Target, a bacterial hemerythrin-like domain-containing protein: MPAFLFCSAQNLCKFFNSKIINGVRMKRSEYLVPLSWEHHSALVNANRIKLGVENKAPLSVIQEFVEYIWEHDLLPHFEREEEVILSREEADKIPTDIKERTLAEHQEFSTLFDQILQTAEEAEKKKLLKRFADLLVAHVRFEESEFFPSVEKEFSQEALKEIGKELKERHVPACFTWEPPFWKQ

Starting design, a 65-residue minibinder: MSEAARRILRRLERLRREVKESDLSEEEKREIFRRLSQIERDFKRGEYDEDEANELIDSIQAIYL

Predicted complex (target, then binder):
Amino acid sequence: MPAFLFCSAQNLCKFFNSKIINGVRMKRSEYLVPLSWEHHSALVNANRIKLGVENKAPLSVIQEFVEYIWEHDLLPHFEREEEVILSREEADKIPTDIKERTLAEHQEFSTLFDQILQTAEEAEKKKLLKRFADLLVAHVRFEESEFFPSVEKEFSQEALKEIGKELKERHVPACFTWEPPFWKQ
Amino acid sequence: MSEAARRILRRLERLRREVKESDLSEEEKREIFRRLSQIERDFKRGEYDEDEANELIDSIQAIYL
Repeated sequence: MPAFLFCSAQNLCKFFNSKIINGVRMKRSEYLVPLSWEHHSALVNANRIKLGVENKAPLSVIQEFVEYIWEHDLLPHFEREEEVILSREEADKIPTDIKERTLAEHQEFSTLFDQILQTAEEAEKKKLLKRFADLLVAHVRFEESEFFPSVEKEFSQEALKEIGKELKERHVPACFTWEPPFWKQ
Repeated sequence: MSEAARRILRRLERLRREVKESDLSEEEKREIFRRLSQIERDFKRGEYDEDEANELIDSIQAIYL
């Protein structure tokens, strides 16, 4: 009797199943916690952008929000990951594909941001804003599930403490209020 | 109320109790409660589906639990 194998959902199943099969989520190192709070805020902000587009808020209003979070939240967050974590000699032990993906996605955000600023055509700007939000969610998932665990595995407790001090000193608390609240109907 | 909404609200109530009983500092507890309250308000307003709400709750839980 022939057996048929289904491969079509392989990537989605692996992501979801690895979290389920392991059954245990490892606690975040206290020294990376400031970055994980910034990731929580990024998930909130990504949803606000998505809802703004879905609710047909004026694109200039959504763009103003994206400009703010880029300058005040995202670019400084990416710079801290690069300057505080990836600059260290210990980062040589992180798998090359994980480091390359981290840096490539940070660059993709910069490219998307520039494209959002430059694009005047409404339909294209909508696509770019949605893509920005989707990338933000995917990037947070990647860093929380792959990049941060690699740092926690390969860095000594002493190195993590040094990183944690720098990250805590440079952490900017999220501001949840924004006017106008364009994502609300 | 939908069954999804009941699940999310029960999860939020359970997590609030766990945080209240934890050894976290009062400042940490206050920040977590603030963010959980934000998730609840936004969920009730229809801004998240169940999966999105769970992802936000997971992101908080992963930090402390």

The site centered on a helical stretch of the target bearing V33, S36, W37, H39, H40, S41, L43, V44 and N47. Around it lay target R25, K27 and R28 in a loop, R141 and E144 in helix, and A174, F176, W183 and K184 in loop near the C-terminus. The binder approached with its second and third helices and the loop between them. All complexes were computer models, so the effects on binding are predictions rather than measurements.

Replacements always refer to binder residues. Each variant was built on and compared with the incumbent, the best design up to that point.

## Variant 1

R34M+R35L+Y48D+E55Q was predicted to weaken binding greatly. In the starting design, binder R34 lay against target F176, while binder R35 packed on target W37, H40 and F176 and hydrogen-bonded to S41. Binder Y48 rested on target N47, and binder E55 formed a salt bridge with target R141. Leucine and glutamine could not fully reproduce the polar interactions at 35 and 55, but the variant had no reliable placement, and no single replacement could be blamed.

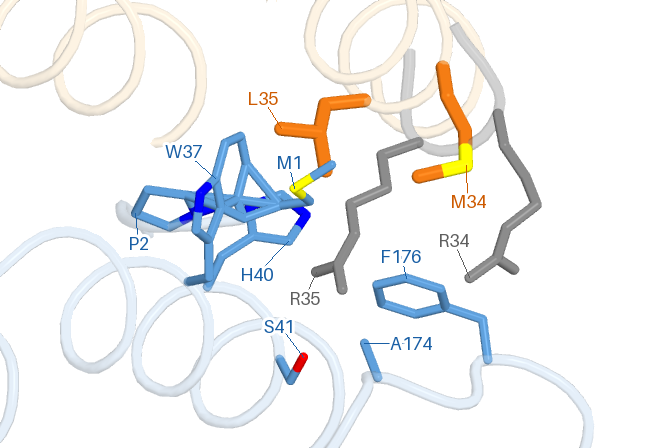
R35L and R34M near target W37, H40, S41 and F176, with old side chains in gray, new ones in orange and target residues in blue. Only one of the repeated predictions is pictured each time, with dashes for its possible hydrogen bonds; the text goes by what most predictions agree on, which may be fewer bonds.

## Variant 2

For R35E+E47F+L56Y+S59L, the prediction was much weaker binding. Besides reversing the charge at binder position 35, it put larger side chains in place of loop residue E47, which touched target N47 and L51, and third-helix residues L56 and S59, which both met target H40. Crowding around that histidine was plausible, but the model settled on no credible complex in which to check it.

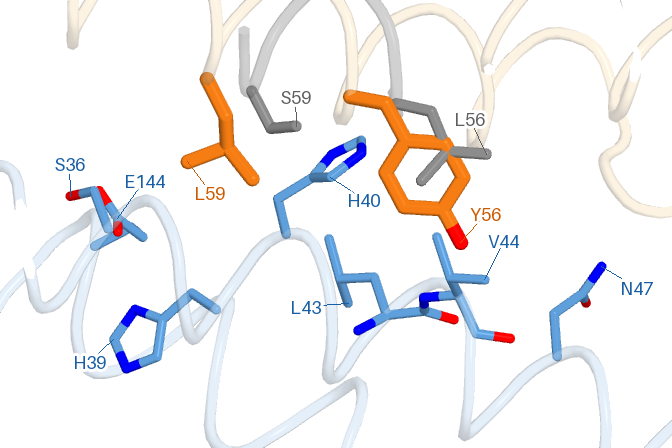
L56Y and S59L near target H39, H40, L43 and V44.

## Variant 3

R34H+E47K+L56A+Y64F was also expected to weaken binding sharply. Alanine removed most of binder L56, which had packed on target H40 and L43, and phenylalanine lacked the hydroxyl with which binder Y64 could hydrogen-bond to target W37. The position of the binder became uncertain, leaving these effects inseparable from those at 34 and 47.

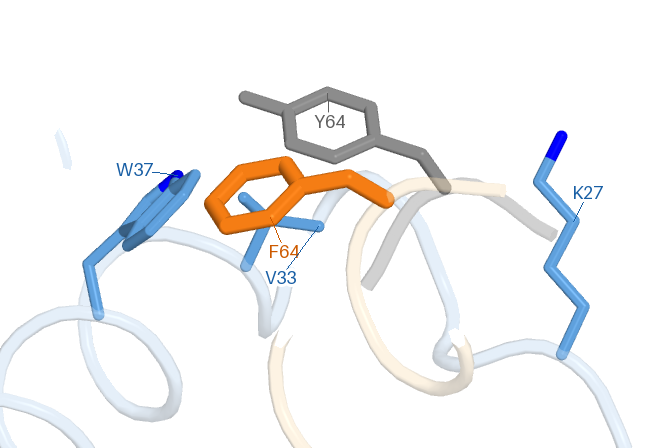
Y64F near target K27, V33 and W37, with the variant laid onto the earlier design's pose.

## Variant 4

E55P weakened predicted binding severely. Proline still touched target R141 but could not form the glutamate's salt bridge. The binder shifted: its E47 left target N47 and L51 for K184, and its E52 lost a salt bridge with target K50. Proline lacks a backbone amide hydrogen, so strain in the third helix may have compounded the loss of charge.

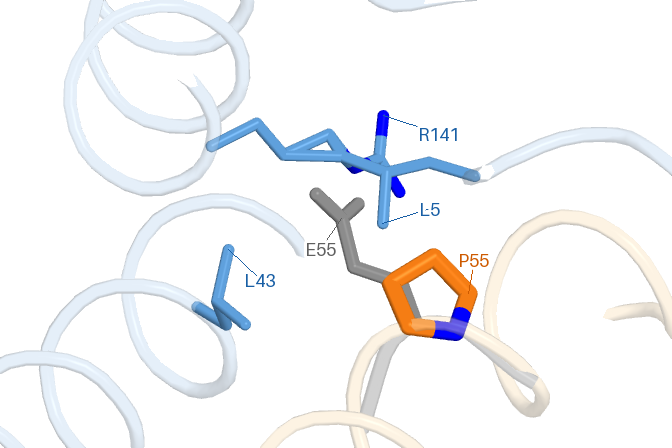
E55P near target L5, L43 and R141, with the old binder laid onto the new pose.

## Variant 5

R34Y left predicted binding essentially unchanged and was not retained. Tyrosine packed on target F176, as arginine had from the same spot on the second helix. This contact seemed neither to require a positive charge nor to profit from an aromatic ring.

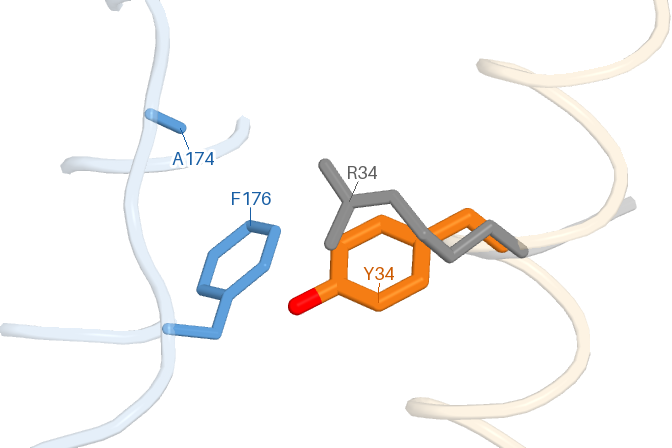
R34Y beside target A174 and F176.

## Variant 6

A large predicted loss of binding followed R35M+Q38V+E47D+E52D. Methionine gave up the hydrogen-bonding group of binder R35, and valine replaced binder Q38, which had only grazed target F176. The aspartates kept their charge but shortened the reach of binder E47 and E52, previously in contact with target L51 and K50, respectively. No dependable binding mode emerged to distinguish among these changes.

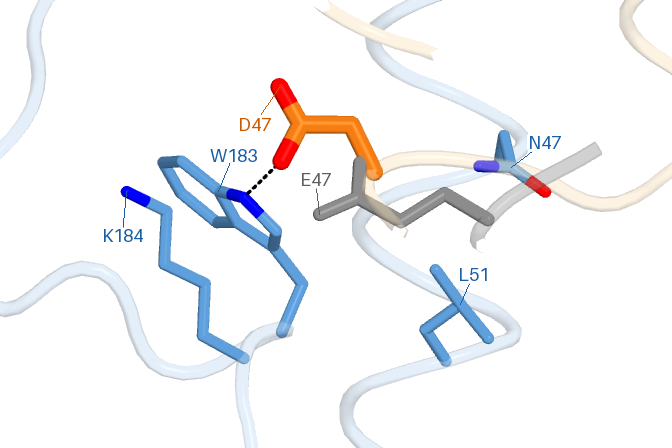
E47D near target N47, L51, W183 and K184.

## Variant 7

I63L was predicted to weaken binding drastically. Binder I63, near the end of the third helix, had nestled against target V33, S36 and W37; with leucine, the binder could not be placed with confidence. The two side chains are isomers of similar hydrophobicity, which suggested sensitivity to branching, although the contacts did not explain so large an effect.

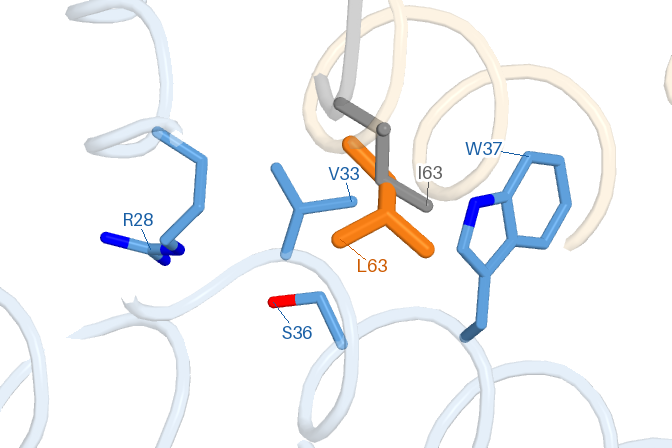
I63L near target R28, V33, S36 and W37, with the variant laid onto the earlier design's pose.

## Variant 8

S59H strengthened predicted binding and became the incumbent. The small serine, in the third helix, had only hydrogen-bonded to target H40. Histidine instead packed among target F16, S36, H39, H40 and E144, and hydrogen-bonded to E144 and the backbone of S36. Its ring, which can both donate and accept hydrogen bonds, apparently filled a partly polar recess while satisfying the groups that lined it.

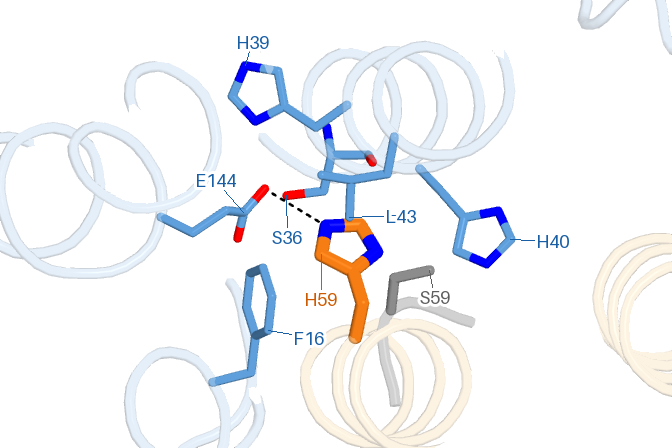
S59H among target F16, S36, H39, H40 and E144.

## Variant 9

With R35Y, binding was predicted to weaken. In the incumbent, binder R35 hydrogen-bonded to target H40 and S41. Tyrosine preserved the packing on target W37, H40 and F176 and added A174, but lost those hydrogen bonds. Binder H59 also slipped from target H39, among other small rearrangements. Extra aromatic contact seemed a poor substitute for arginine's polar tip.

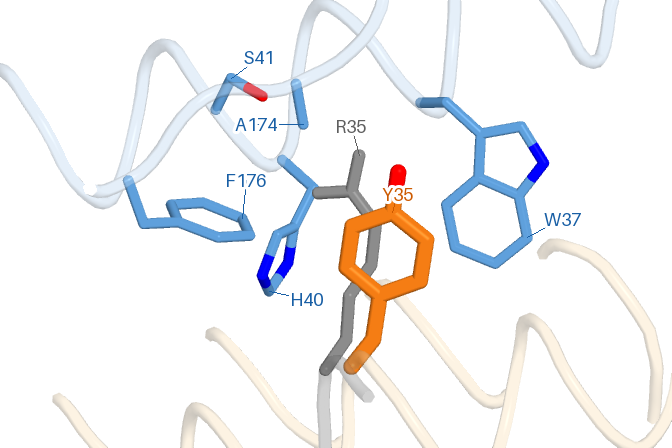
R35Y near target W37, H40, S41, A174 and F176.

## Variant 10

L56V likewise weakened computed binding. Leucine had spanned target H40 and L43, whereas the shorter valine reached only L43. Binder H59, about a helical turn away, gained contact with target L43 but lost its packing on S36 and its hydrogen bond to E144. The leucine therefore appeared both to cover the target helix and to help seat the histidine.

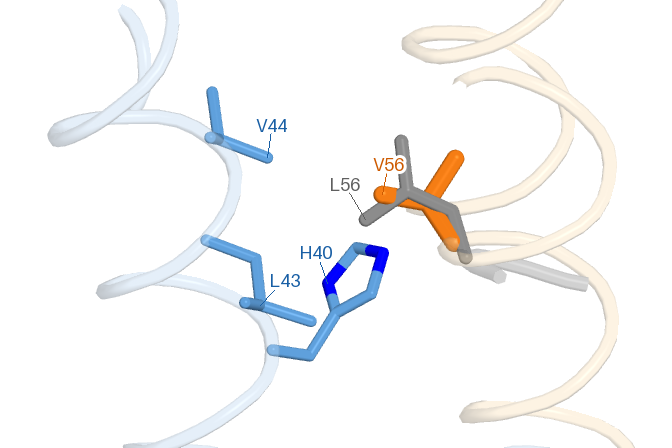
L56V beside target H40, L43 and V44.

## Variant 11

The conservative replacement E55D was predicted to weaken binding. Aspartate kept the salt bridge with target R141, but not the packing on target L12 and F16 that glutamate made in this incumbent. Binder H59 lost contact with target F16 as well. Charge alone was evidently insufficient, and glutamate's extra methylene probably supplied useful nonpolar reach.

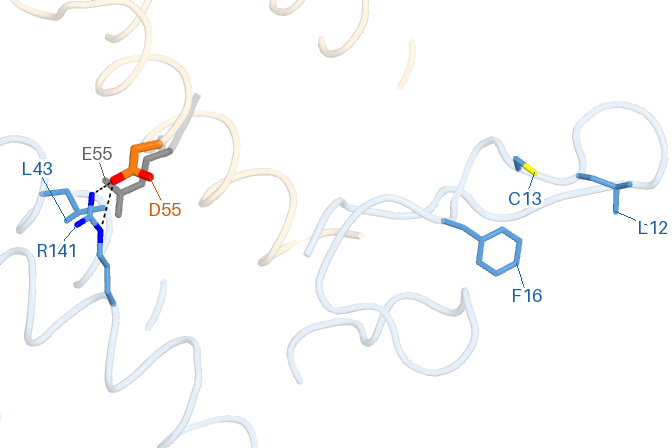
E55D near target L12, F16 and R141.

## Variant 12

R35E, this time alone, greatly weakened predicted binding. Glutamate still packed on target W37 and H40 and hydrogen-bonded to H40, but it lost arginine's contacts with target S41 and F176. Binder I32 also came away from target W37. Tyrosine had kept F176 and cost less, suggesting that this position needed both the length to reach that ring and a group able to bond with S41. The charge reversal may have contributed too.

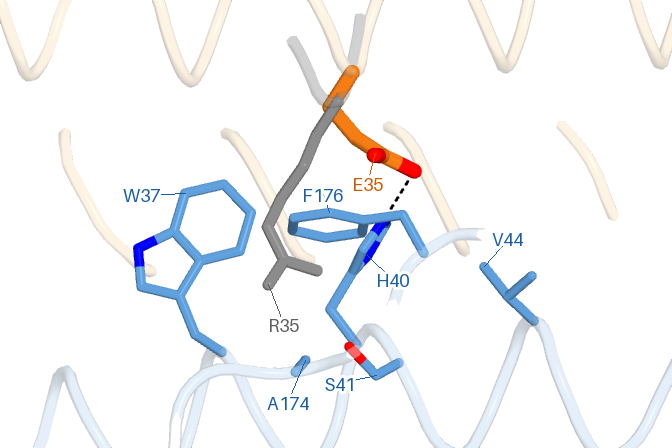
R35E near target W37, H40, S41 and F176.

## Variant 13

Y48F+L56I+Q61N+L65I was predicted to weaken binding by a wide margin, despite its mild chemistry. Binder Y48 had lain on target N47, and binder Q61 and L65 had merely brushed target R25. At 56, isoleucine introduced branching next to the backbone, as valine had, which may have spoiled the fit on target H40 and L43. Without a trustworthy model of the complex, the cause remained open.

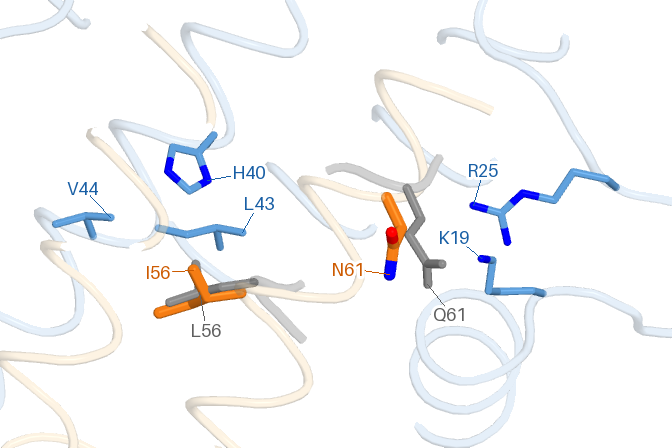
L56I and Q61N near target R25, H40, L43 and V44.

## Variant 14

Predicted binding weakened steeply with I63K. The isoleucine's contacts with target V33, S36 and W37 gave way to an unresolved binding mode. Lysine probably suffered from bringing a charge onto a largely nonpolar patch, close to the positively charged target R28.

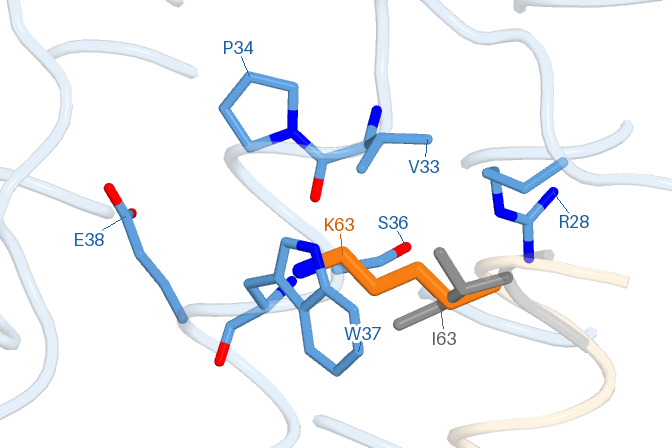
I63K near target R28, V33, S36 and W37, with the variant laid onto the earlier design's pose.

## Variant 15

I63M was predicted to strengthen binding and was carried forward alongside S59H. Methionine kept the packing on target S36 and W37 and, in this model, exchanged V33 for R28. Being flexible and unbranched, it may have followed a contour that leucine could not, while avoiding the charge of lysine.

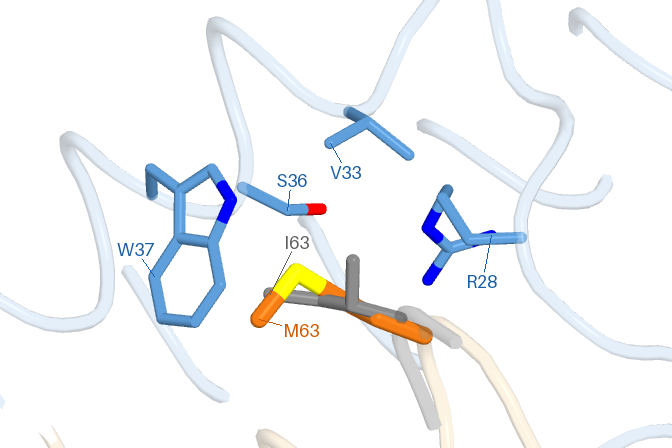
I63M against target R28, V33, S36 and W37.

## Variant 16

I32S+Q38V+E55M+D58E made no appreciable difference to predicted binding, so the incumbent stood. On the third helix, binder M55 traded the salt bridge with target R141 for packing on F15, F16, L43 and V137. Binder E58, unlike the aspartate before it, engaged the target, packing on C13, F15 and F16 and hydrogen-bonding to the backbone of K14 through F16.

On the second helix, binder positions 32 and 38 lost contact with target W37 and F176, respectively. Binder R34 also left target F176, and binder R35 lost its packing on target H40 and its bond to S41. Gains on one helix may have offset losses on the other.

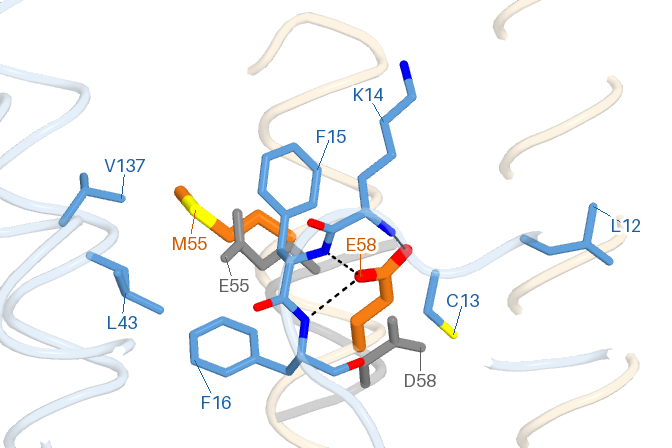
D58E and E55M near target C13, K14, F15, F16, L43 and V137.

## Variant 17

E47V+E52L+Y64F+L65F strengthened predicted binding, and the whole set entered the incumbent. Binder V47 kept the backbone hydrogen bond to target N47 and packed on W183, giving up glutamate's hydrogen bond to W183 and its contact with L51. Binder L52 exchanged a salt bridge with target K50 for packing on N47, which binder Y48 no longer touched.

At the C-terminus, binder F64 lost tyrosine's hydrogen bond to target W37 but packed on both W37 and V33. Binder F65 only skimmed target K27, and the former backbone bond to R25 disappeared. Binder E55 and L56 gained contact with target L43 and V44, respectively. Nonpolar packing seemed to outweigh the exposed polar interactions it displaced, though no replacement could be credited individually.

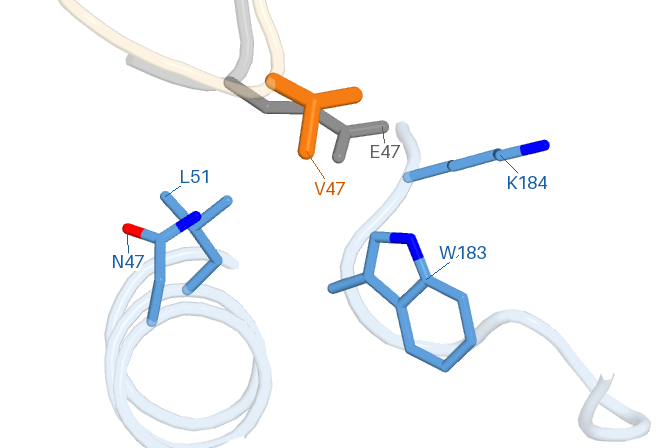
E47V near target N47, L51, W183 and K184.

## Variant 18

I32V had no clear effect on predicted binding and was not adopted. Valine packed on target W37 as isoleucine had, although binder M63 lost the contact with target V33 that it made in this incumbent. Isoleucine's additional methyl group appeared to matter little.

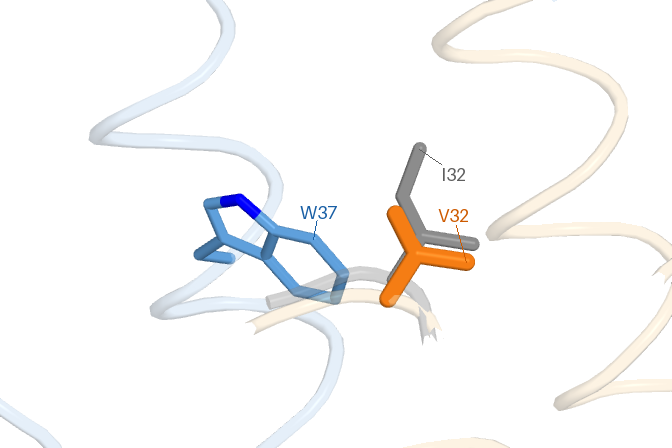
I32V beside target W37.

## Final design

The best design was variant 17, carrying E47V+E52L+S59H+I63M+Y64F+L65F. Its interface was modeled with confidence, and it was predicted to bind far more strongly than the starting design.

Final sequence: MSEAARRILRRLERLRREVKESDLSEEEKREIFRRLSQIERDFKRGVYDEDLANELIDHIQAMFF

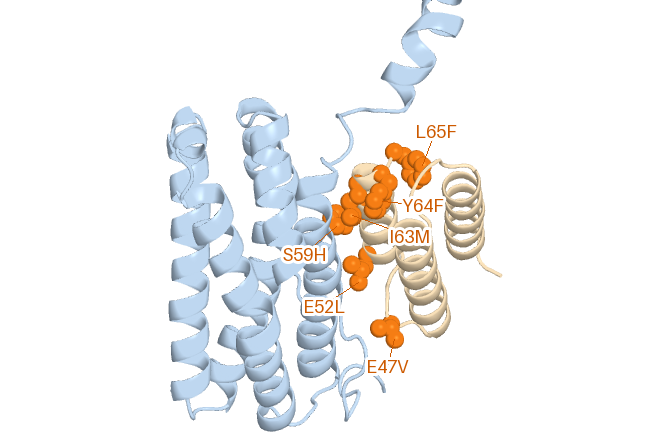
The whole final complex, with the target in pale blue, the binder in pale orange and side chains that differ from the start as orange spheres.

## What the target favored

The predictions favored close packing around target W37 and H40, secured by well-placed polar groups. Binder I32, I60, M63 and F64 surrounded the tryptophan, and binder A62 and M63 made backbone hydrogen bonds with target R28. At binder position 35, arginine was preferred, lying across target W37, H40 and F176 while bonding to H40 and S41. Position 59 favored histidine, reaching target E144; position 56 favored leucine, covering target H40, L43 and V44; and position 63 favored flexible, uncharged methionine over isoleucine.

At binder position 55, glutamate combined packing with a salt bridge to target R141, although methionine was tolerated alongside other replacements. The more nonpolar residues at 47, 52, 64 and 65 were supported only as a group, while position 32 accepted valine and 34 accepted tyrosine. The predictions argued against tyrosine or glutamate at 35, proline or aspartate at 55, valine at 56, and leucine or lysine at 63.